Mutating a minibinder against a Clostridium perfringens protein

The target is a putative transcriptional regulator from Clostridium perfringens.

Target sequence: MNYKVFTIDDIKEILKKASDKYKLDATQIPVDVLSFDEVHGFAGFEADYFSVKYKRKVNSIYLKPVRFVFADILFKYKFPAKFVEHIVMHEYCHYFTSNQTKRDCGHNKEFKEYCNILNIPYKAHIDLKEYTDENSKYNKEEVYKYSITCKQCGFSWNRKRIKSVSDFESYNKCPYCGRREFDIKVNY

Starting binder: QNNGDTEVFPPMPVSEEKAKEVIREYLRQVEGAEEEDVERLTEELYEDPEFEVEPVRVRYLVKEEN

Predicted structure:
């Protein structure tokens, strides 16, 4: 169990690693610290959209990321490292989802699917106690049976289960580039 | 505001340049328009009073479980 007082540079390092791993750069997006009361939570990702109403339909059109915000308490007290890492990765996943869908997905099913692809917790309400318990799932290393790599762009992700390996390309697209050619490695 | 995932901005005048930028993105993302048609259709939609655009800034939160 690794407890520490995080710094802004620690947050930026997590974002840099995610950017390198998942091919979507977040290192140029501002990182701001606000009071816990101003954030209304531990962290947030802010983005601009246009709401377009035409022919009685409403669409969101993603314009740009604005900033990541983090509550000041994250930098004042010790927290389990995995707790803070998951908070940062949750917000990175919002950025990833907005970038890939070009829509305001909120915490909907599409966002949940991207969380599963990036192997991060979906829940927007998190319990610190789950990270302080050495026996919790968040403190155990995950071992994934399958590692999938897109032959076109090299994007890779992991799964515990694949219904049919031989049919995988018929039912799945690369989460990053949309192509359907994969190398699938069996790890156990 | 602490009412979920969205902060609502008051409607603001949108410059012609900004409005057309939004229309181009709408045509590409929603209508799937061919790039060669985007500018012509943008001019048509810009003049269409039924095409309404409102800027929104959204904050996606992760919070403490109660």
């Amino acid at each position: 169990m690794n407890y520490k007082v995080f710094t802004i540079d620690d947050i930026k390092e997590i974002l840099k690693k995610a950017s390198d791993k998942y091919k979507l750069d977040a290192t140029q997006i501002p990182v701001d610290v606000l009071s816990f009361d101003e954030v209304h939570g531990f962290a947030g990702f802010e983005a601009d959209y246009f709401s377009v109403k035409y022919k009685r339909k409403v669409n969101s059109i993603y314009l740009k990321p604005v900033r990541f915000v983090f509550a000041d308490i994250l930098f004042k007290y010790k927290f389990p490292a995995k707790f803070v890492e998951h908070i940062v990765m949750h917000e990175y996943c919002h950025y990833f989802t907005s970038n890939q869908t070009k829509r305001d997905c909120g915490h909907n099913k599409e966002f949940k699917e991207y969380c599963n692809i990036l192997n991060i917790p979906y829940k927007a309400h998190i319990d610190l106690k789950e990270y302080t318990d050495e026996n919790s799932k968040y403190n155990k290393e995950e071992v994934y049976k399958y590692s999938i790599t897109c032959k076109q762009c090299g994007f890779s992700w992991n799964r515990k289960r694949i219904k049919s390996v031989s049919d995988f390309e018929s039912y799945n697209k690369c989460p990053y580039c949309g192509r359907r050619e994969f190398d699938i490695k069996v790890n156990y | 505001q602490n009412n979920g995932d969205t902060e609502v901005f008051p409607p603001m005048p949108v410059s012609e340049e900004k409005a057309k930028e939004v229309i181009r993105e709408y045509l590409r993302q929603v209508e799937g328009a061919e790039e060669e048609d985007v500018e012509r259709l943008t001019e048509e939609l810009y003049e269409d009073p039924e095409f309404e655009v409102e800027p929104v800034r959204v904050r996606y939160l992760v919070k403490e479980e109660n």

All structures and binding outcomes here are computed predictions, with no measured affinities behind them.

The first mutant carries p.Tyr60Glu, in the binder's second strand. Tyr60 lies against target Phe45, Tyr49, His94, Asp104 and Gly106, and hydrogen-bonds to Tyr49 and Asp104. The modelled interaction is about as strong as before, so the starting design remains the running best. Glutamate loses both side-chain hydrogen bonds and sits near the like-charged Asp104, but keeps the backbone bond to target Phe45. The strand pairing may matter more here than the aromatic ring.

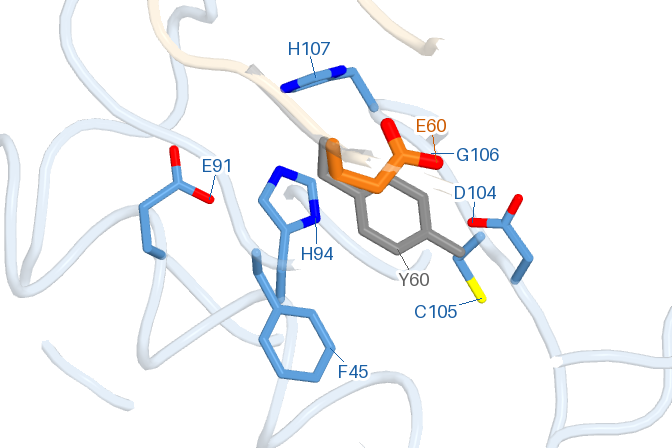
Binder p.Tyr60Glu near target Phe45, His94 and Asp104, with the old side chain gray, the new one orange and target residues blue. Dashes in these pictures mark polar contacts in a single prediction; only those that persist from model to model count as bonds in the text.

Next, p.Asp5Thr alters a loop residue that touches and hydrogen-bonds to target His107. The modelled interaction holds steady, and the mutation is dropped. Threonine keeps that bond and rests on target Ala124, suggesting that a negative charge is unnecessary here.

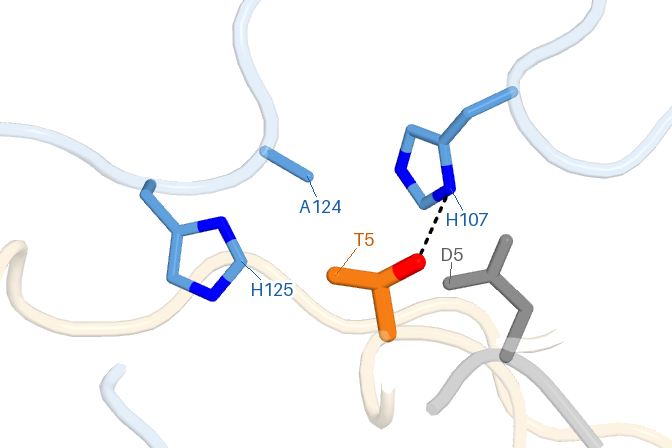
Binder p.Asp5Thr beside target His107, Ala124 and His125, with the old binder laid onto the new pose.

The third mutant pairs p.Glu54Thr with p.Val62Thr, both in the second strand. Glu54 makes a backbone bond to target Ser51. Val62 pairs with the backbone of target Phe42 and Ala43, nestles among Ala43, Ile87, His90, Ala124 and Ile126, and bonds to Glu91 through its own backbone. The modelled interaction gets stronger, and this mutant becomes the running best.

Both threonines preserve the strand pairing. Thr62 has fewer packing partners, but its side chain now hydrogen-bonds to target Glu91. Threonine is shaped like valine with a hydroxyl replacing a methyl, which plausibly suits a partly greasy site holding a carboxylate. It also favors strands, so Thr54 may contribute, and neither mutation can take sole credit.

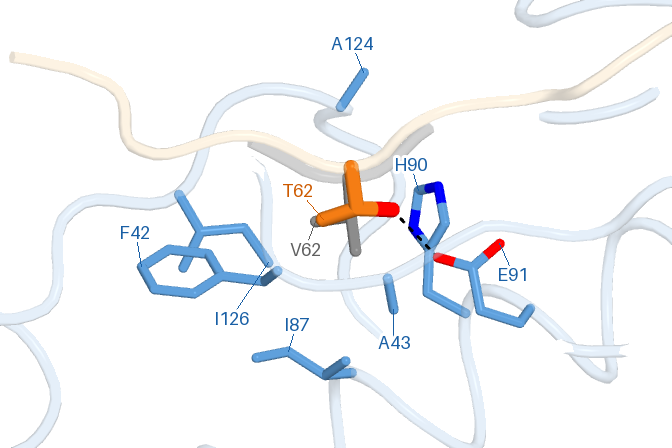
Binder p.Val62Thr among target Phe42, Ala43, Ile87, His90, Glu91 and Ile126.

On this background come p.Glu52Ile and p.Tyr60Met. Strand residue Glu52 touches target Lys53 and pairs with its backbone, while Tyr60 has its original contacts. The result is a weaker modelled interaction, and both mutations are discarded. Ile52 retains only the backbone bond, and Met60 gives up the hydrogen bonds to target Tyr49 and Asp104. Glutamate at 60 lost those too without penalty, so removing an acid next to target Lys53 may be the cost, though the pair leaves this unresolved.

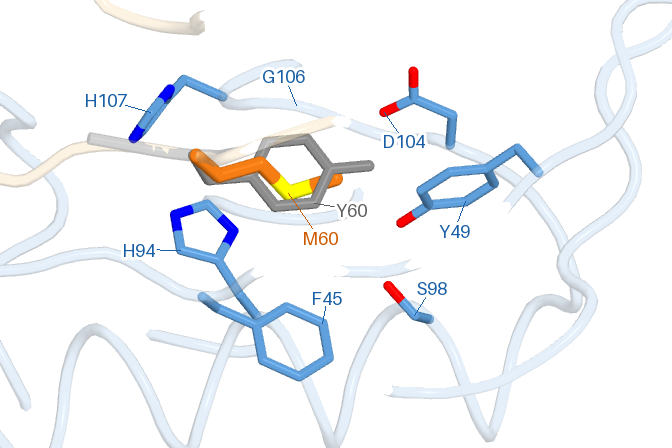
Binder p.Tyr60Met near target Phe45, Tyr49, His94 and Asp104.

The fifth mutant shortens two side chains, through p.Val30Ala and p.Glu65Asp. Val30, in the first helix, leans on target Asn59. Glu65, in the tail, contacts target His125, Ile126 and Asp127, bonds to the Ile126 backbone, and lies near the negative charges of Asp127 and Glu130. The modelled interaction weakens, leaving the running best in place. Ala30 hardly reaches Asn59, whereas Asp65 keeps most of its contacts. Lost helix packing is a reasonable suspect, although the aspartate could also be responsible.

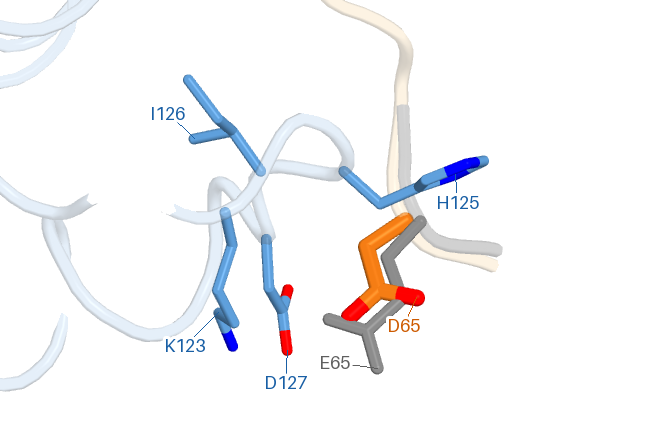
Binder p.Glu65Asp beside target Lys123, His125, Ile126 and Asp127.

Two charges are reversed in p.Glu25Lys and p.Glu65Lys. Glu25 touches target Ile61 from the first helix, and Glu65 lies along target His125 to Asp127. Little changes in the modelled interaction, and neither lysine is kept. Lys25 still touches Ile61. Lys65 retains its backbone bond and removes the like-charge pairing, yet forms no salt bridge. These charges may be too exposed to water to count for much.

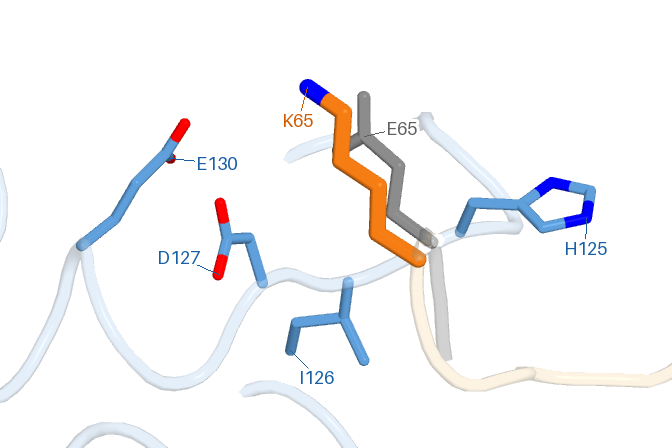
Binder p.Glu65Lys near target His125, Ile126, Asp127 and Glu130.

The seventh mutant, p.Arg59Met, replaces a strand residue that forms a salt bridge with target Glu46 while sitting close to the positive Arg67. The modelled interaction stays level, so arginine remains. Methionine rests against target Glu46 and Val69. Extra packing and relief from repulsion may offset the missing salt bridge.

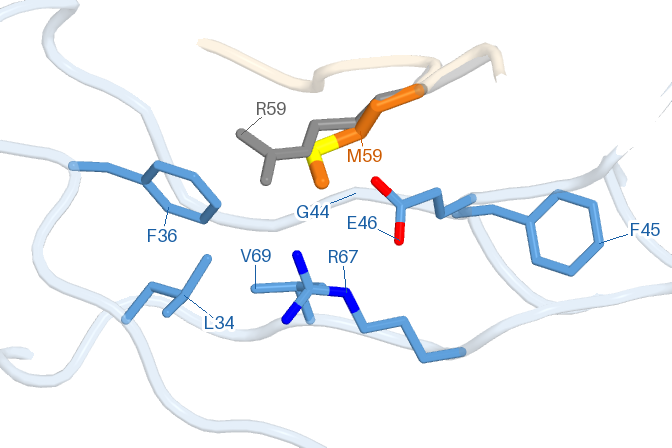
Binder p.Arg59Met near target Glu46, Arg67 and Val69.

Then p.Val22Phe is combined with p.Tyr60Glu. Val22, in the first helix, touches target Phe50, and Tyr60 spans the site around target Phe45, His94 and Asp104. There is no clear shift in the modelled interaction, and the running best stands. Phe22 reaches target Leu63 as well as Phe50, but binder Val14 and Lys18 lose touch with Phe50, so the larger ring may simply trade contacts. Glu60 again keeps its backbone bond.

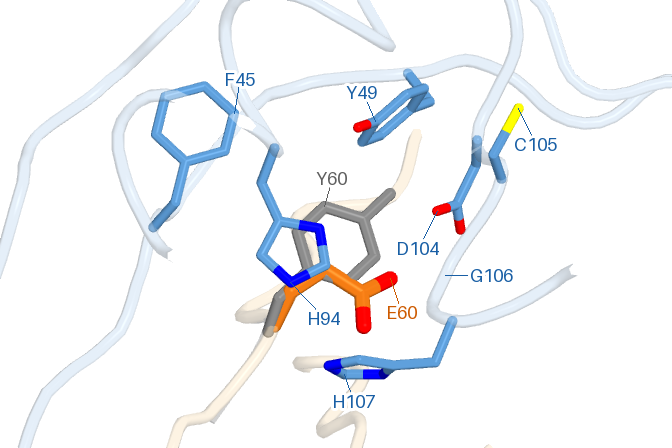
Binder p.Tyr60Glu near target Phe45, Tyr49, His94 and Asp104.

With p.Arg59His, the arginine bridging to target Glu46 is replaced again. The modelled interaction is much the same, and the mutation is set aside. Histidine touches and hydrogen-bonds to Glu46. Together with the methionine result, this suggests that position 59 does not need a full positive charge.

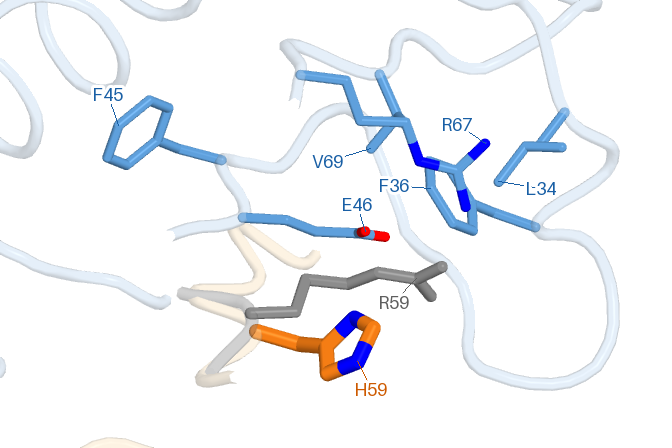
Binder p.Arg59His near target Glu46, Arg67 and Val69.

The tenth mutant is p.Lys63Arg, just past the second strand. Lys63 touches target Val39, Gly41 and His125, and pairs with the backbone of Ala124 and Ile126. This leaves the modelled interaction essentially unchanged, and lysine stays. Arginine keeps the pairing and adds hydrogen bonds to the backbone of target Val39 and His40. Those bonds may do little more than replace bonds to water.

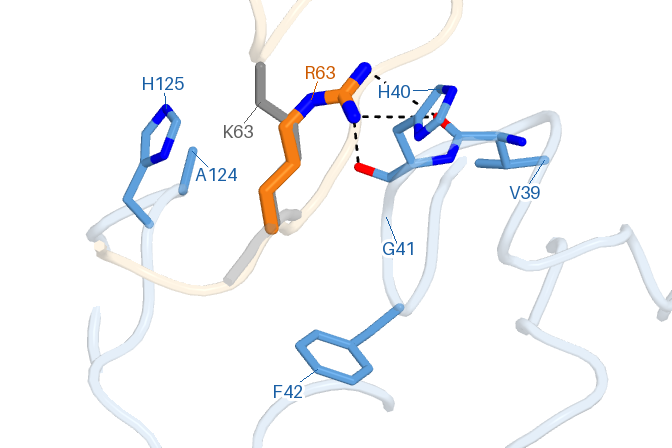
Binder p.Lys63Arg near target Val39, His40, Ala124 and His125.

Another mutant joins p.Tyr26Phe to p.Val56Thr. From the first helix, Tyr26 contacts target Val52 and Tyr54. Strand residue Val56 both touches target Tyr49 and pairs with its backbone. Here the modelled interaction gets weaker, and neither mutation is carried forward. Phe26 keeps its partners and adds target Ile61, while Thr56 retains only the backbone bond. A hydroxyl may be a poor substitute for a methyl beside Tyr49, but the loss of the Tyr26 hydroxyl could matter too.

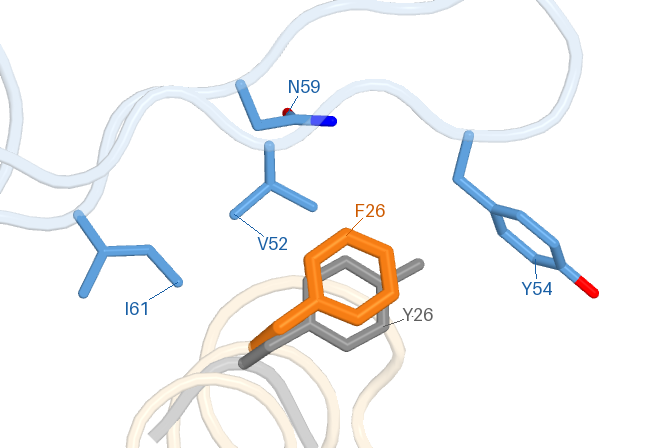
Binder p.Tyr26Phe among target Val52, Tyr54, Asn59 and Ile61.

The twelfth mutant, p.Pro55Arg, changes a second-strand residue that rests on target Phe50. The modelled interaction becomes far stronger, making this the new running best. Arginine still lies against Phe50 and adds packing and a salt bridge with target Asp48. Its long aliphatic stem and charged tip seem well matched to an aromatic ring beside an acid. Removing proline, which lacks a backbone NH and fits strands poorly, may also help. Nearby, binder Val22 gains contact with target Ile61, and Gln29 bonds to that residue's backbone.

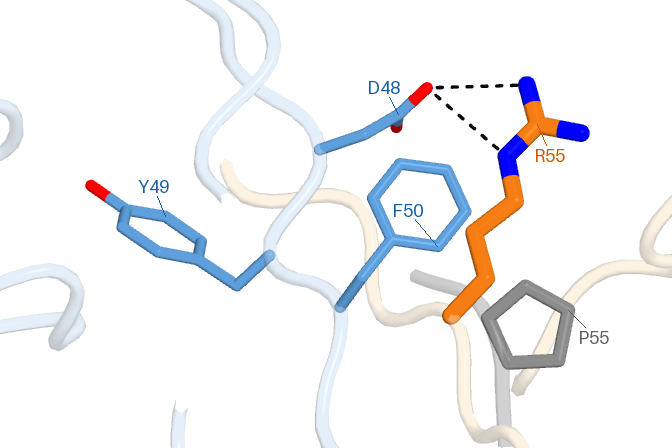
Binder p.Pro55Arg beside target Asp48, Tyr49 and Phe50.

With Arg55 in place, p.Lys63Leu and p.Glu64Pro alter the tail. Lys63 now touches target His40 and His125 alongside its backbone pairing, and Glu64 touches target Phe42. The modelled interaction neither strengthens nor weakens appreciably, so the pair is dropped. Leu63 keeps the backbone bonds and the His125 contact, while Pro64 meets target Phe36 as well as Phe42. The preserved backbone pairing probably explains this tolerance.

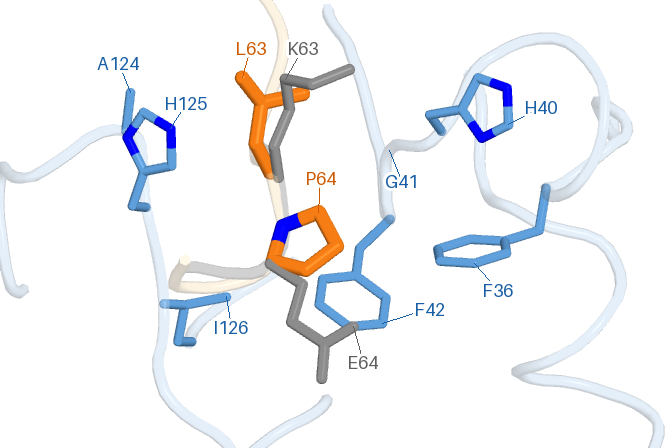
Binder p.Lys63Leu and p.Glu64Pro near target Phe36, His40, Phe42 and His125.

The next mutations are p.Gln29Val and p.Thr54Ser. Gln29 reaches from the first helix to the backbone of target Ile61, and Thr54 pairs with target Ser51. The modelled interaction remains comparable, and the running best is retained. Val29 has no lasting contact with the target, while Ser54 maintains the pairing. The Gln29 hydrogen bond therefore looks dispensable, and is unlikely to account for the gain with Arg55.

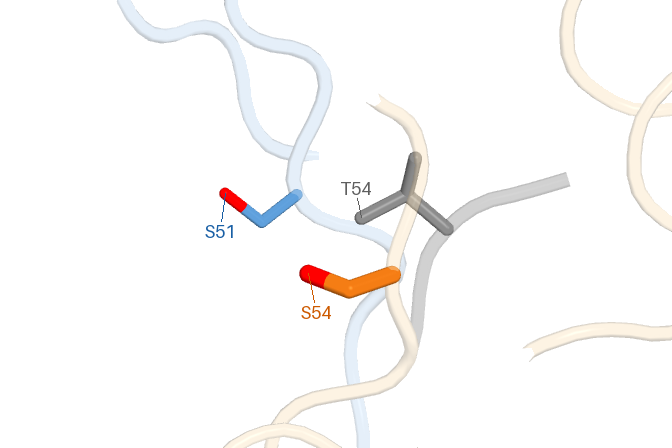
Binder p.Thr54Ser beside target Ser51.

The fifteenth mutant combines p.Asp5Gly and p.Lys63Leu. Asp5 now lies against target His107 and Ala124, and Lys63 against target His40 and His125. The modelled interaction shows no real change, and neither mutation is adopted. Gly5 only grazes its neighbors, and Leu63 again keeps its backbone bonds. Neither original side chain appears essential.

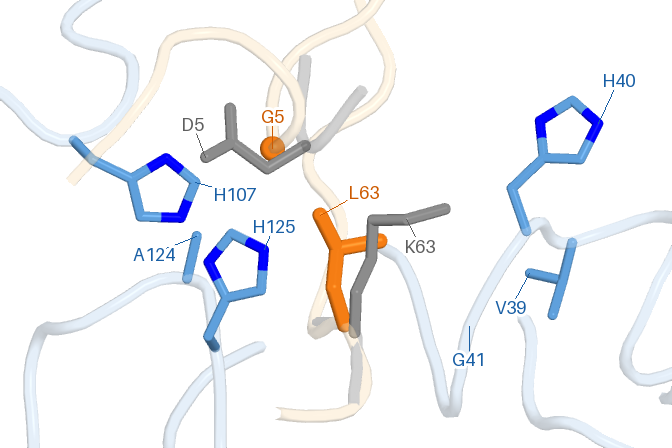
Binder p.Asp5Gly and p.Lys63Leu near target His40, His107, Ala124 and His125.

The best design overall carries p.Glu54Thr, p.Pro55Arg and p.Val62Thr. Its modelled interaction is far stronger than that of the starting binder, and its interface is predicted with confidence.

Final binder: QNNGDTEVFPPMPVSEEKAKEVIREYLRQVEGAEEEDVERLTEELYEDPEFEVTRVRVRYLTKEEN

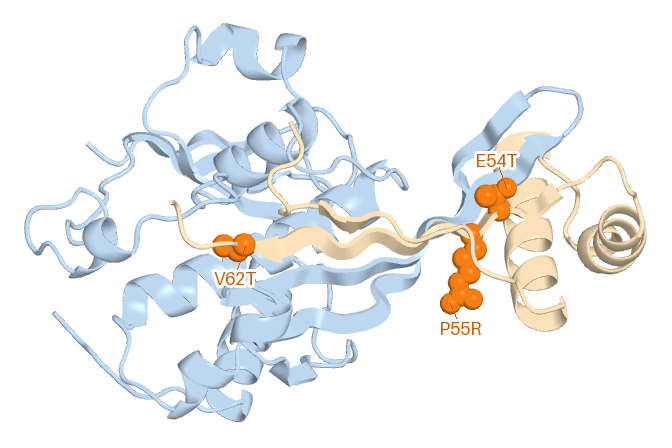
The whole final complex, with the target pale blue, the binder pale orange and side chains that differ from the start as orange spheres.

Against this target, the predictions favor a long binder strand whose even-numbered residues, 52 to 62, pair with the target backbone from Lys53 to Phe42. Binder residues 63 and 65 add backbone bonds to target Ala124 and Ile126, and the first helix covers target Phe50, Val52 and Ile61. The clearest side-chain preference is arginine over proline at binder position 55, where it can lie on target Phe50 and reach Asp48. A small hydroxyl-bearing residue at 62, facing target Glu91, also looks favorable, although it was tested only together with Thr54.

Binder positions 5, 59 and 63 accept varied side chains, and 60 and 65 tolerate some substitutions, with no predicted gain. The predictions favor keeping Glu52 beside target Lys53, Tyr26 over target Val52, and the valines at 30 and 56. Making 52 hydrophobic, removing the hydroxyl at 26, shrinking 30 and making 56 polar are best avoided, with the caveat that each weakened the modelled interaction only in the company of a second mutation.